Designing a nanobody against an Enterobacterales tail fiber assembly protein

The target is a tail fiber assembly protein, possibly just one domain of it: MIKINAEKHRQFLAGQVRKQRDERLSSSDGKMATDSPFDKAAWSTYRQNLRNITEQEGFPEKIIWPIEPR

The starting binder is a nanobody (VHH): QVQLQESGGGLVQAGGSLRLSCAASGRTDSLDIMGWFRKAPGKEREFVAAISWSVDRIYYADSVKGRFAFSRDNAKNTVYLQMNSLKPEDTAVYYCVALEIYRTGKGLYGTKLYWGQGTQVTVSS

In silico complex, binder last:
Amino acid sequence: MIKINAEKHRQFLAGQVRKQRDERLSSSDGKMATDSPFDKAAWSTYRQNLRNITEQEGFPEKIIWPIEPR
Amino acid sequence: QVQLQESGGGLVQAGGSLRLSCAASGRTDSLDIMGWFRKAPGKEREFVAAISWSVDRIYYADSVKGRFAFSRDNAKNTVYLQMNSLKPEDTAVYYCVALEIYRTGKGLYGTKLYWGQGTQVTVSS
């Protein structure tokens, strides 16, 4: 019983992390259209960190969110 | 740590040419981009040209396409900017810029920019 409830809670958190990751990826799509390769590399690095969000050791309970390029 | 050393700036008449060089030293194996920005009085810094090794591509600002040529010598960790058909509007301090991509201890990737001291290019009419 306790193990099943913890598993559902973890699945809920994982779903929320994936949803937030996808929203951040979507909101950054336009930033990849820059002519500057420096800006493109910074945004590409940010997006790669987002794509790898589920590979963090603390996933899904303790996430270090990438910080957007300025 | 990376150090960038520019050279090749100077005074030239409109229609003339200059060749800028930028040598990178130090820990250069993690650099992904090298290139040039310029800063004219009263204007913001603007991108000029660069190479990205991860994309394997050279980029130019629209204002310099067809006039400036970017090249590299990987053996010397040096990039060059051949500036032809120079105009007074090209007058600026030109900065060599490099971007390092590195892995943090938490599995995230970070970026770091390195800037040279700049070299003055002055194009007289």
């Amino acid at each position: 019983m306790i193990k099943i409830n913890a598993e559902k809670h973890r699945q809920f958190l994982a779903g929320q992390v994936r949803k937030q990751r996808d929203e951040r990826l979507s909101s950054s799509d336009g930033k990849m259209a820059t002519d500057s390769p420096f800006d493109k590399a910074a945004w590409s690095t940010y997006r790669q960190n987002l794509r790898n969000i589920t590979e963090q050791e603390g996933f899904p309970e303790k996430i270090i969110w990438p910080i957007e390029p300025r | 740590q990376v150090q960038l050393q520019e050279s090749g700036g100077g005074l030239v008449q409109a229609g003339g040419s200059l060749r800028l060089s930028c040598a990178a030293s130090g820990r250069t194996d993690s650099l992904d981009i090298m290139g040039w920005f310029r800063k004219a009085p009263g204007k913001e810094r603007e991108f000029v040209a660069a190479i990205s090794w991860s994309v394997d591509r050279i980029y130019y600002a629209d204002s310099v396409k067809g006039r400036f040529a970017f090249s590299r010598d990987n053996a010397k960790n040096t990039v060059y900017l051949q500036m032809n058909s120079l105009k007074p509007e090209d007058t600026a301090v030109y900065y060599c810029v490099a971007l390092e991509i590195y892995r943090t201890g938490k599995g995230l990737y970070g970026t770091k920019l390195y800037w040279g001291q700049g070299t003055q290019v002055t194009v007289s009419s």

The site is mostly helical. Target Pro37 and Phe38 sit among hydrophobic side chains from the nanobody's framework and all three CDRs, while CDR3 continues past target Ala41, Thr45 and Asn49 to Ile64 in a loop. All structures and outcomes here are computed, so every statement about binding is a prediction from a modeled interface. Numbering is sequential along each chain, not by an antibody scheme.

1. L108G + G110D alters CDR3, where Leu108 rests against target Asn49 and Ile64 and Gly110 grazes Thr45. Predicted binding is reduced, and the starting design remains the running best. The variant has no reliable pose to inspect. Losing the leucine's packing could be responsible, as could placing a charge near the helix.

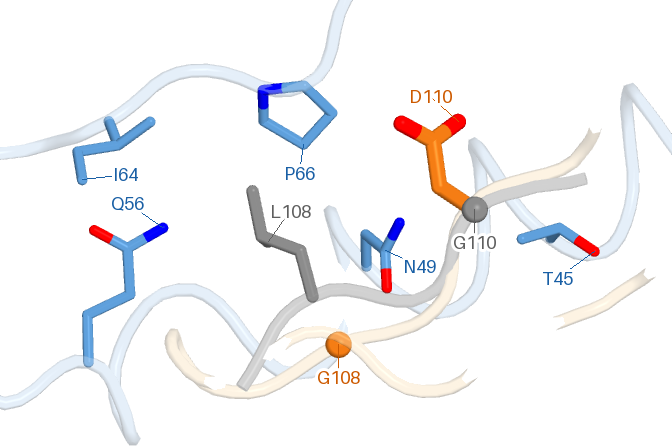
L108G + G110D beside target Thr45, Asn49 and Ile64, with old side chains gray, new ones orange and target residues blue. Here and below, any dashes link polar atoms that lie close in one sampled model; only those that persist from model to model count as bonds in the text.

2. L99W + G110L enlarges two CDR3 residues: Leu99, which contacts target Phe38 and Ala41, and Gly110, at the edge of Thr45. The pair scores far below the running best. No trustworthy complex emerges, perhaps because one or both larger side chains lack room.

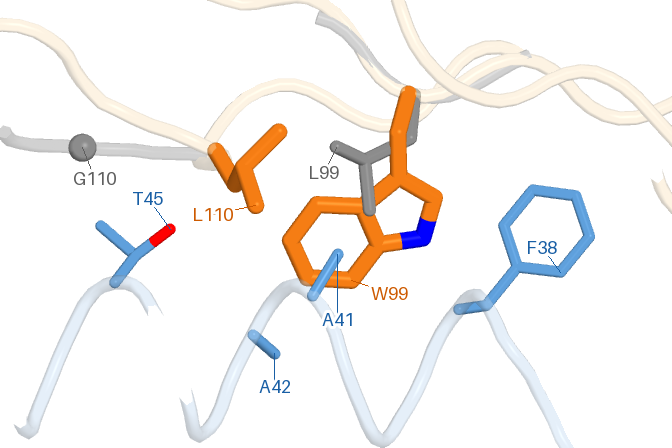
L99W + G110L laid onto the earlier pose, near target Phe38, Ala41, Ala42 and Thr45.

3. M34K + G35A changes neighboring CDR1 residues, each in marginal contact with target Phe38. Predicted binding is weaker, and the binder cannot be placed with confidence. This methionine usually points into a nanobody's core, where lysine would be poorly tolerated, though the added methyl at 35 may also matter.

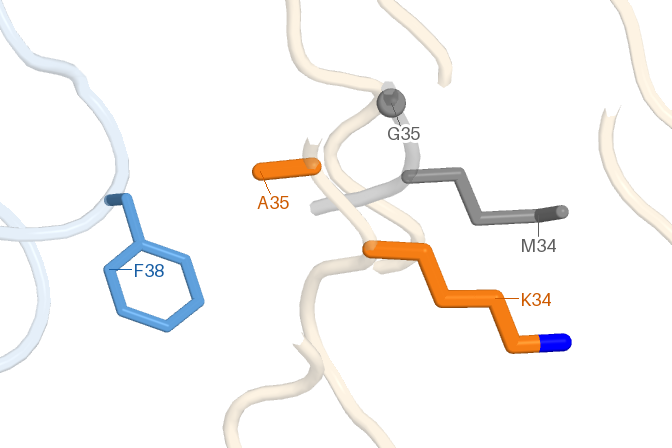
M34K + G35A with target Phe38.

4. A50I + V97L adds bulk at CDR2 Ala50 and CDR3 Val97, both of which lie against target Phe38. This round scores far below the running best and yields no dependable pose. The new residues are still hydrophobic, so crowding around the target's ring is a plausible cause.

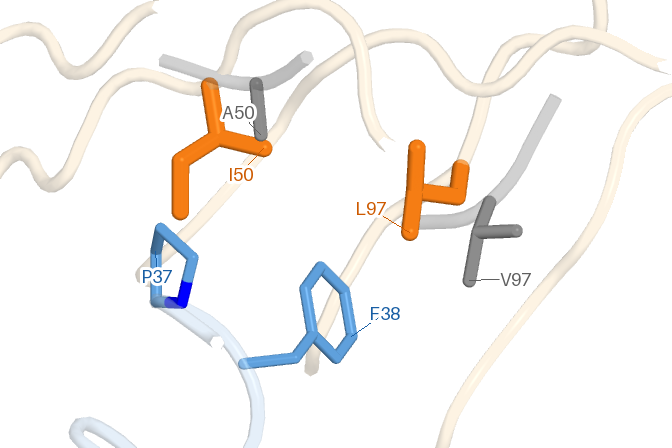
A50I + V97L around target Pro37 and Phe38.

5. T111V replaces the CDR3 threonine that leans on target Thr45. Predicted binding is improved, and this becomes the running best. Val111 keeps the same partner. Swapping a hydroxyl for a methyl preserves the branched shape and probably makes the side chain easier to bury against the helix.

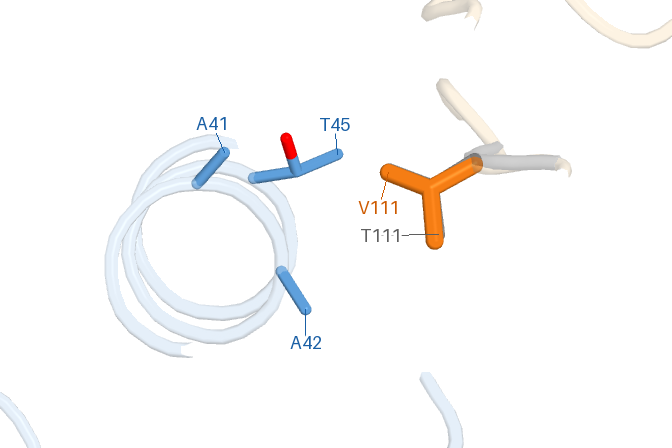
T111V facing target Ala41, Ala42 and Thr45.

6. V97T makes the opposite chemical swap at a valine touching target Phe38. Predicted binding is essentially unchanged, so Val97 stays. Thr97 still meets the ring, suggesting that this position accepts some polarity if size and shape are preserved.

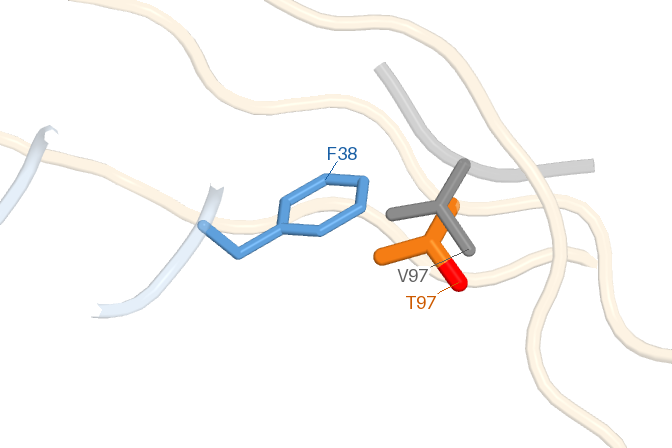
V97T next to target Phe38.

7. Y59L + K106Y replaces CDR2 Tyr59, which sits on target Pro37, and CDR3 Lys106, which reaches target Ile64. The variant scores about level with the running best and is not kept. Leu59 holds Pro37, Tyr106 meets target Glu57 instead of Ile64, and binder Phe47 picks up Ser36. These contacts seem to be an even trade.

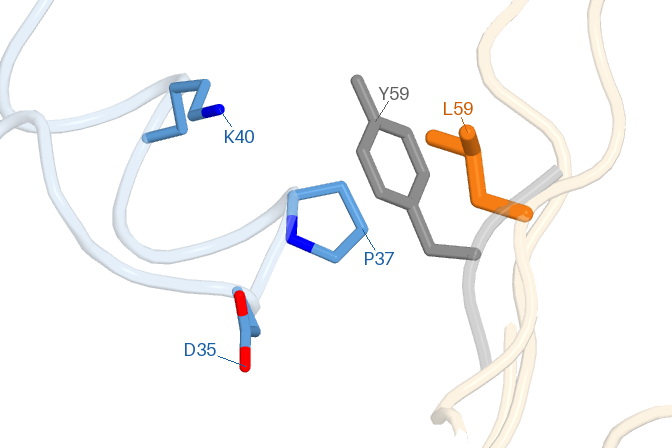
Y59L near target Asp35, Pro37 and Lys40.

8. I101F + L108A changes CDR3 Ile101, which skims target Thr45, and Leu108, now lying against target Asn49. It scores below the running best. Phe101 reaches Ala41, but Ala108 hardly meets Asn49. Binder Leu99, Lys106 and Leu113 also lose their contacts with Ala41, Ile64 and Phe38, respectively, which likely outweighs the new packing.

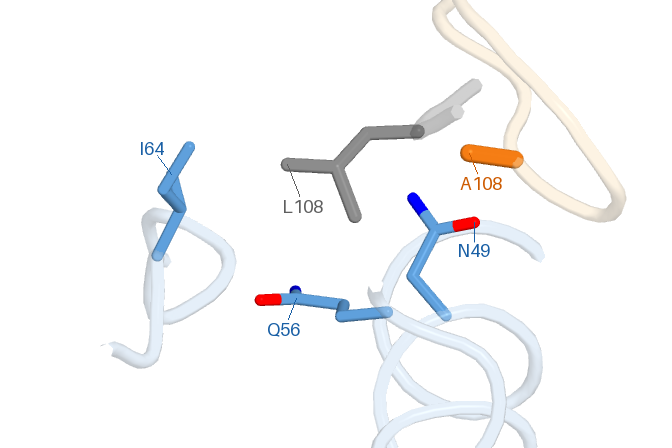
L108A with target Asn49, Gln56 and Ile64.

9. S52L + Y59E acts on CDR2, where Ser52 has no consistent target partner and Tyr59 contacts target Pro37. Predicted binding is stronger, and both replacements carry forward. Leu52 and Glu59 each touch Pro37, while binder Phe47 gains Ser36 and binder Leu113 eases off Phe38. Extra nonpolar cover for the proline is a reasonable explanation, but neither replacement is tested alone.

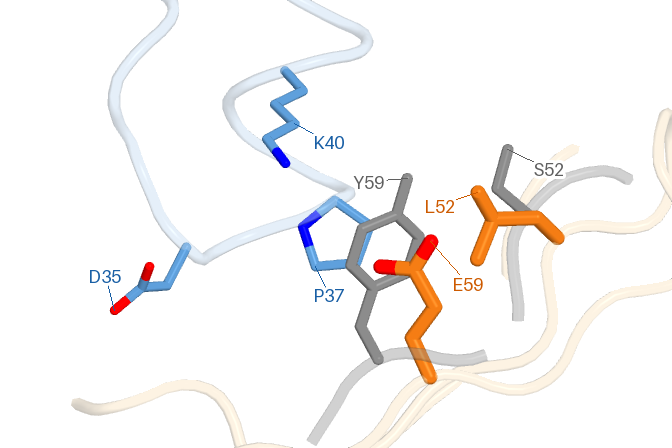
S52L + Y59E beside target Asp35, Pro37 and Lys40.

10. G35W + Y109S replaces Gly35, on the fringe of target Phe38, and CDR3 Tyr109, which forms a backbone hydrogen bond with target Asn49. Predicted binding is greatly reduced, with no convincing pose. Tryptophan may occupy space that Phe38 needs, although removing the tyrosine ring could contribute.

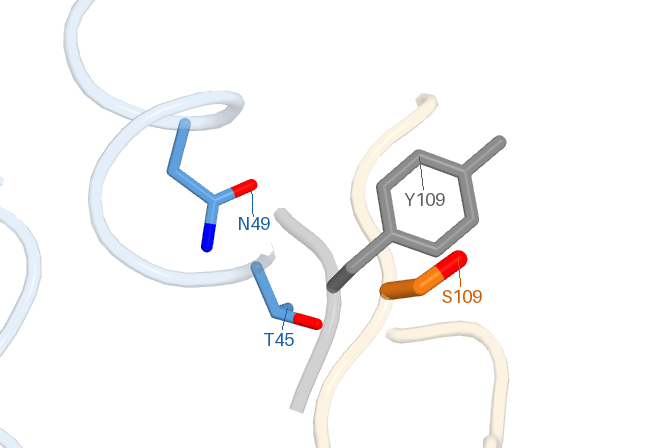
Y109S superimposed on the earlier pose, with target Thr45 and Asn49.

11. E59R reverses the charge of a binder residue resting on target Pro37. The result is about even with the running best, which retains Glu59. Arg59 makes the same contact, so the proline probably uses the side chain's carbon stem with little regard for its tip.

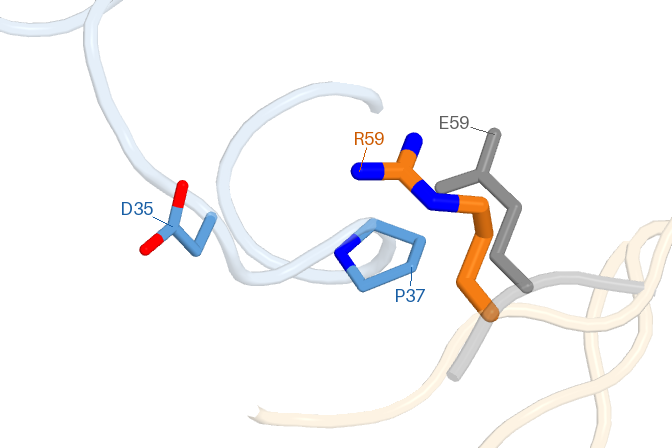
E59R near target Asp35 and Pro37.

12. G35Q + I101L changes Gly35 and Ile101, which lightly brush target Phe38 and Thr45, respectively. The variant scores far below the running best, and its placement is uncertain. Crowding at position 35 would fit this round as well as the alanine and tryptophan results, but each includes a second replacement.

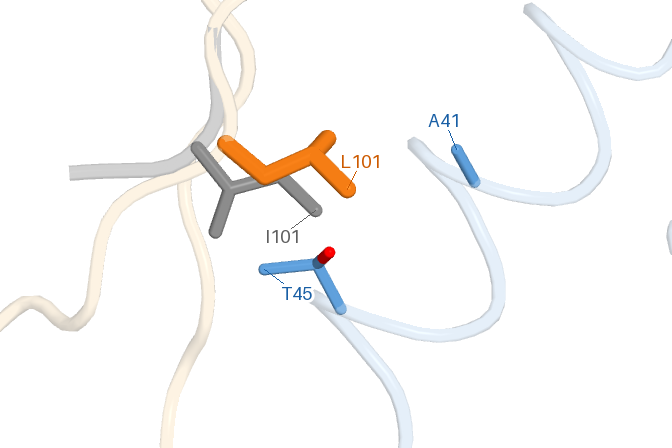
I101L laid onto the earlier pose, beside target Ala41 and Thr45.

13. L113V shortens a CDR3 leucine that now only grazes target Phe38. Predicted binding is effectively unchanged, and Leu113 stays. Val113 has no lasting target contact, implying that the leucine contributes little at this stage.

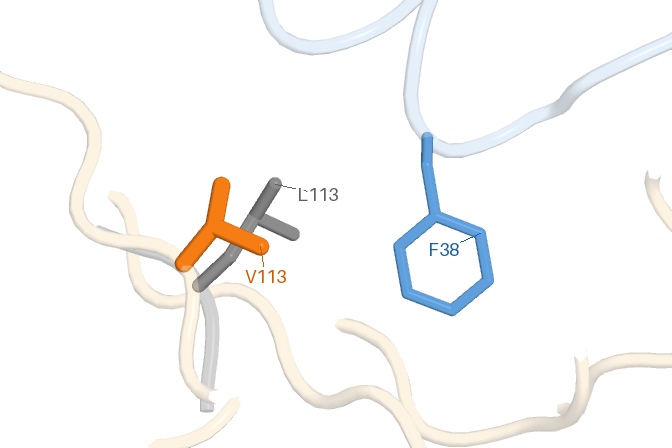
L113V with target Phe38.

14. I101S + Y109D puts polar residues at Ile101, close to target Thr45, and Tyr109, with its backbone bond to target Asn49. Predicted binding is weaker. Asp109 preserves that bond and binder Phe47 gains Asp35, but Ser101 has no steady partner and binder Lys106 leaves Ile64. Lost hydrophobic bulk or the new charge may unsettle CDR3.

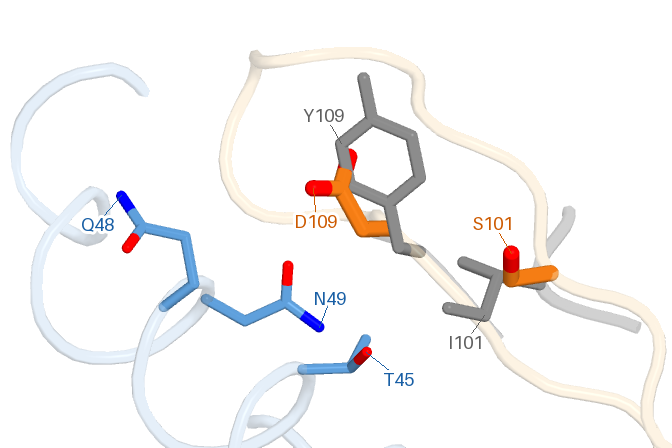
I101S + Y109D near target Thr45, Gln48 and Asn49.

15. L108R + L113R replaces Leu108, against target Asn49 and Ile64, and Leu113, at the margin of target Phe38. The pair scores above the running best and takes its place. Arg113 forms a salt bridge with target Asp39, and Arg108 lies along target Gln56. Binder Gly107 gains a backbone hydrogen bond to Asn52, while binder Lys106 loses Ile64. Long polar side chains appear to suit these edges of the site, though the two arginines' contributions cannot be separated.

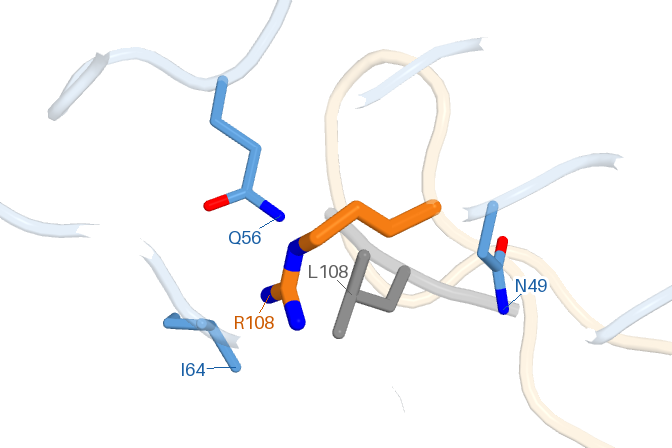
L108R among target Asn49, Gln56 and Ile64.

16. G107Y + G110L gives side chains to Gly107, hydrogen-bonded to target Asn52, and Gly110, just within reach of target Thr45. Predicted binding is reduced. Tyr107 lies against Asn52 and Glu55 without the hydrogen bond, and Leu110 finds no steady partner. Binder Glu59 also loses Pro37, and binder Leu99 loses Ala41. One or both glycines may allow a loop shape that seats the whole binder.

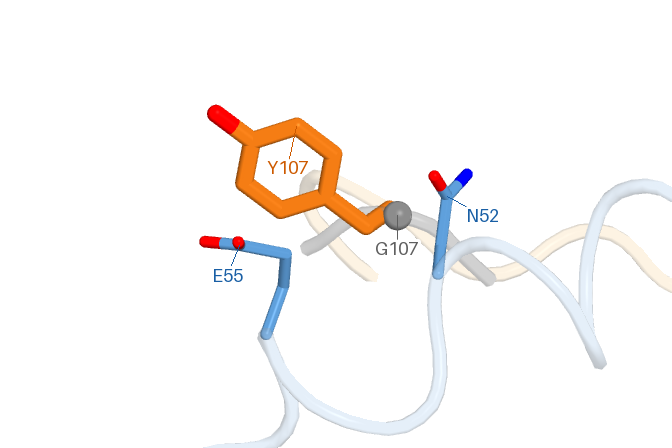
G107Y beside target Asn52 and Glu55.

17. A50W + G110N changes Ala50, directly against target Phe38, and Gly110, near target Thr45. Predicted binding is much weaker, and no credible pose results. As in round 4, a larger residue at 50 may obstruct Phe38, but Asn110 could share the blame.

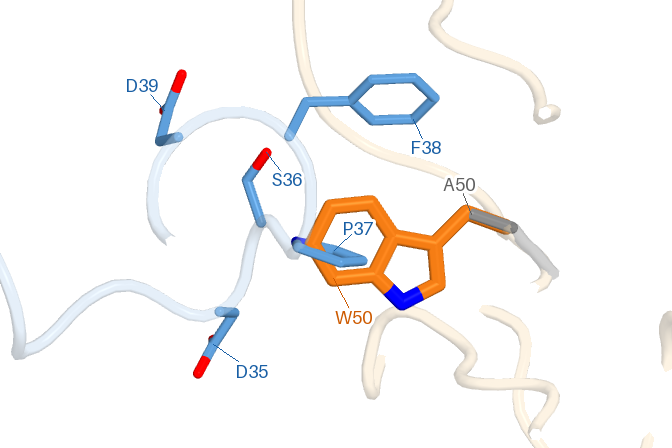
A50W overlaid on the earlier pose, with target Asp35 through Asp39.

18. Y109L replaces the tyrosine whose backbone bond goes to target Asn49. It scores roughly level with the running best and is not adopted. Leu109 keeps the bond and touches Thr45. Binder Lys106 and Arg108 gain Glu57 and Ile64, respectively, while Gly107 loses its bond to target Asn52. The gains and loss may cancel, and the aromatic ring looks dispensable.

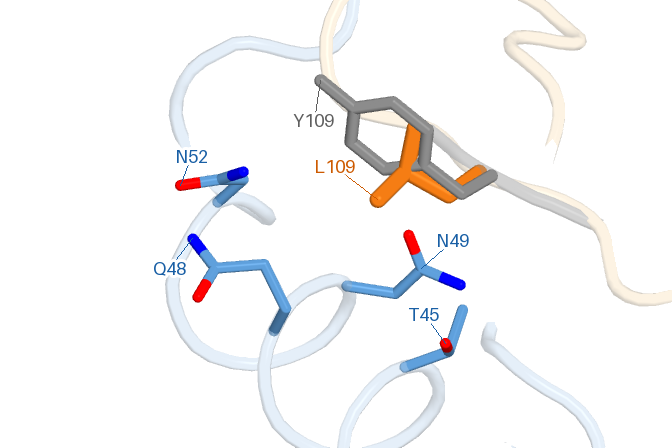
Y109L with target Thr45, Gln48, Asn49 and Asn52.

The overall best is the round 15 design, carrying S52L + Y59E + L108R + T111V + L113R: QVQLQESGGGLVQAGGSLRLSCAASGRTDSLDIMGWFRKAPGKEREFVAAILWSVDRIEYADSVKGRFAFSRDNAKNTVYLQMNSLKPEDTAVYYCVALEIYRTGKGRYGVKRYWGQGTQVTVSS

It scores far above the starting design, although its modeled interface is only moderately confident.

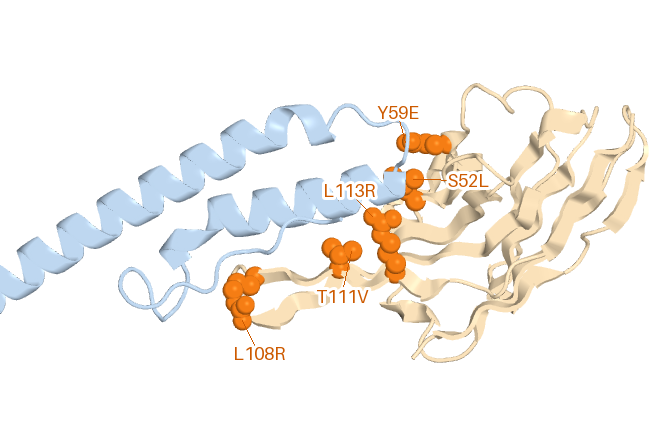
The final complex, with the target pale blue, the binder pale orange and side chains that differ from the start as orange spheres.

For this target, the predictions favor a snug hydrophobic pocket around Pro37 and Phe38. Binder Ile33, Phe37, Phe47, Ala50, Val97 and Leu99 line it, and Leu52 adds cover over the proline. Position 97 also accepts threonine. Position 59 reaches the proline with varied side chains and shows no clear charge preference. Nearby, binder Asp62 sits close to target Asp35, a possible repulsion that remains untested.

Along the helix, the predictions favor a compact nonpolar valine at binder 111, against target Ala42 and Thr45, which is the only gain traced to a single replacement. Binder Gly107 and Tyr109 provide backbone hydrogen bonds to Asn52 and Asn49, and leucine serves about as well at 109. At the edges, arginines at 108 and 113 are favored together, meeting target Gln56 and Asp39.

The changes to avoid are added bulk at binder Gly35, Ala50 and Leu99, replacement of Gly107 or Gly110, and very small residues at 108. Every variant that changes Ile101 also scores lower. All of these warnings come from paired replacements, so none is firm for an individual position, but together they suggest leaving room for target Phe38 and preserving the shape of CDR3.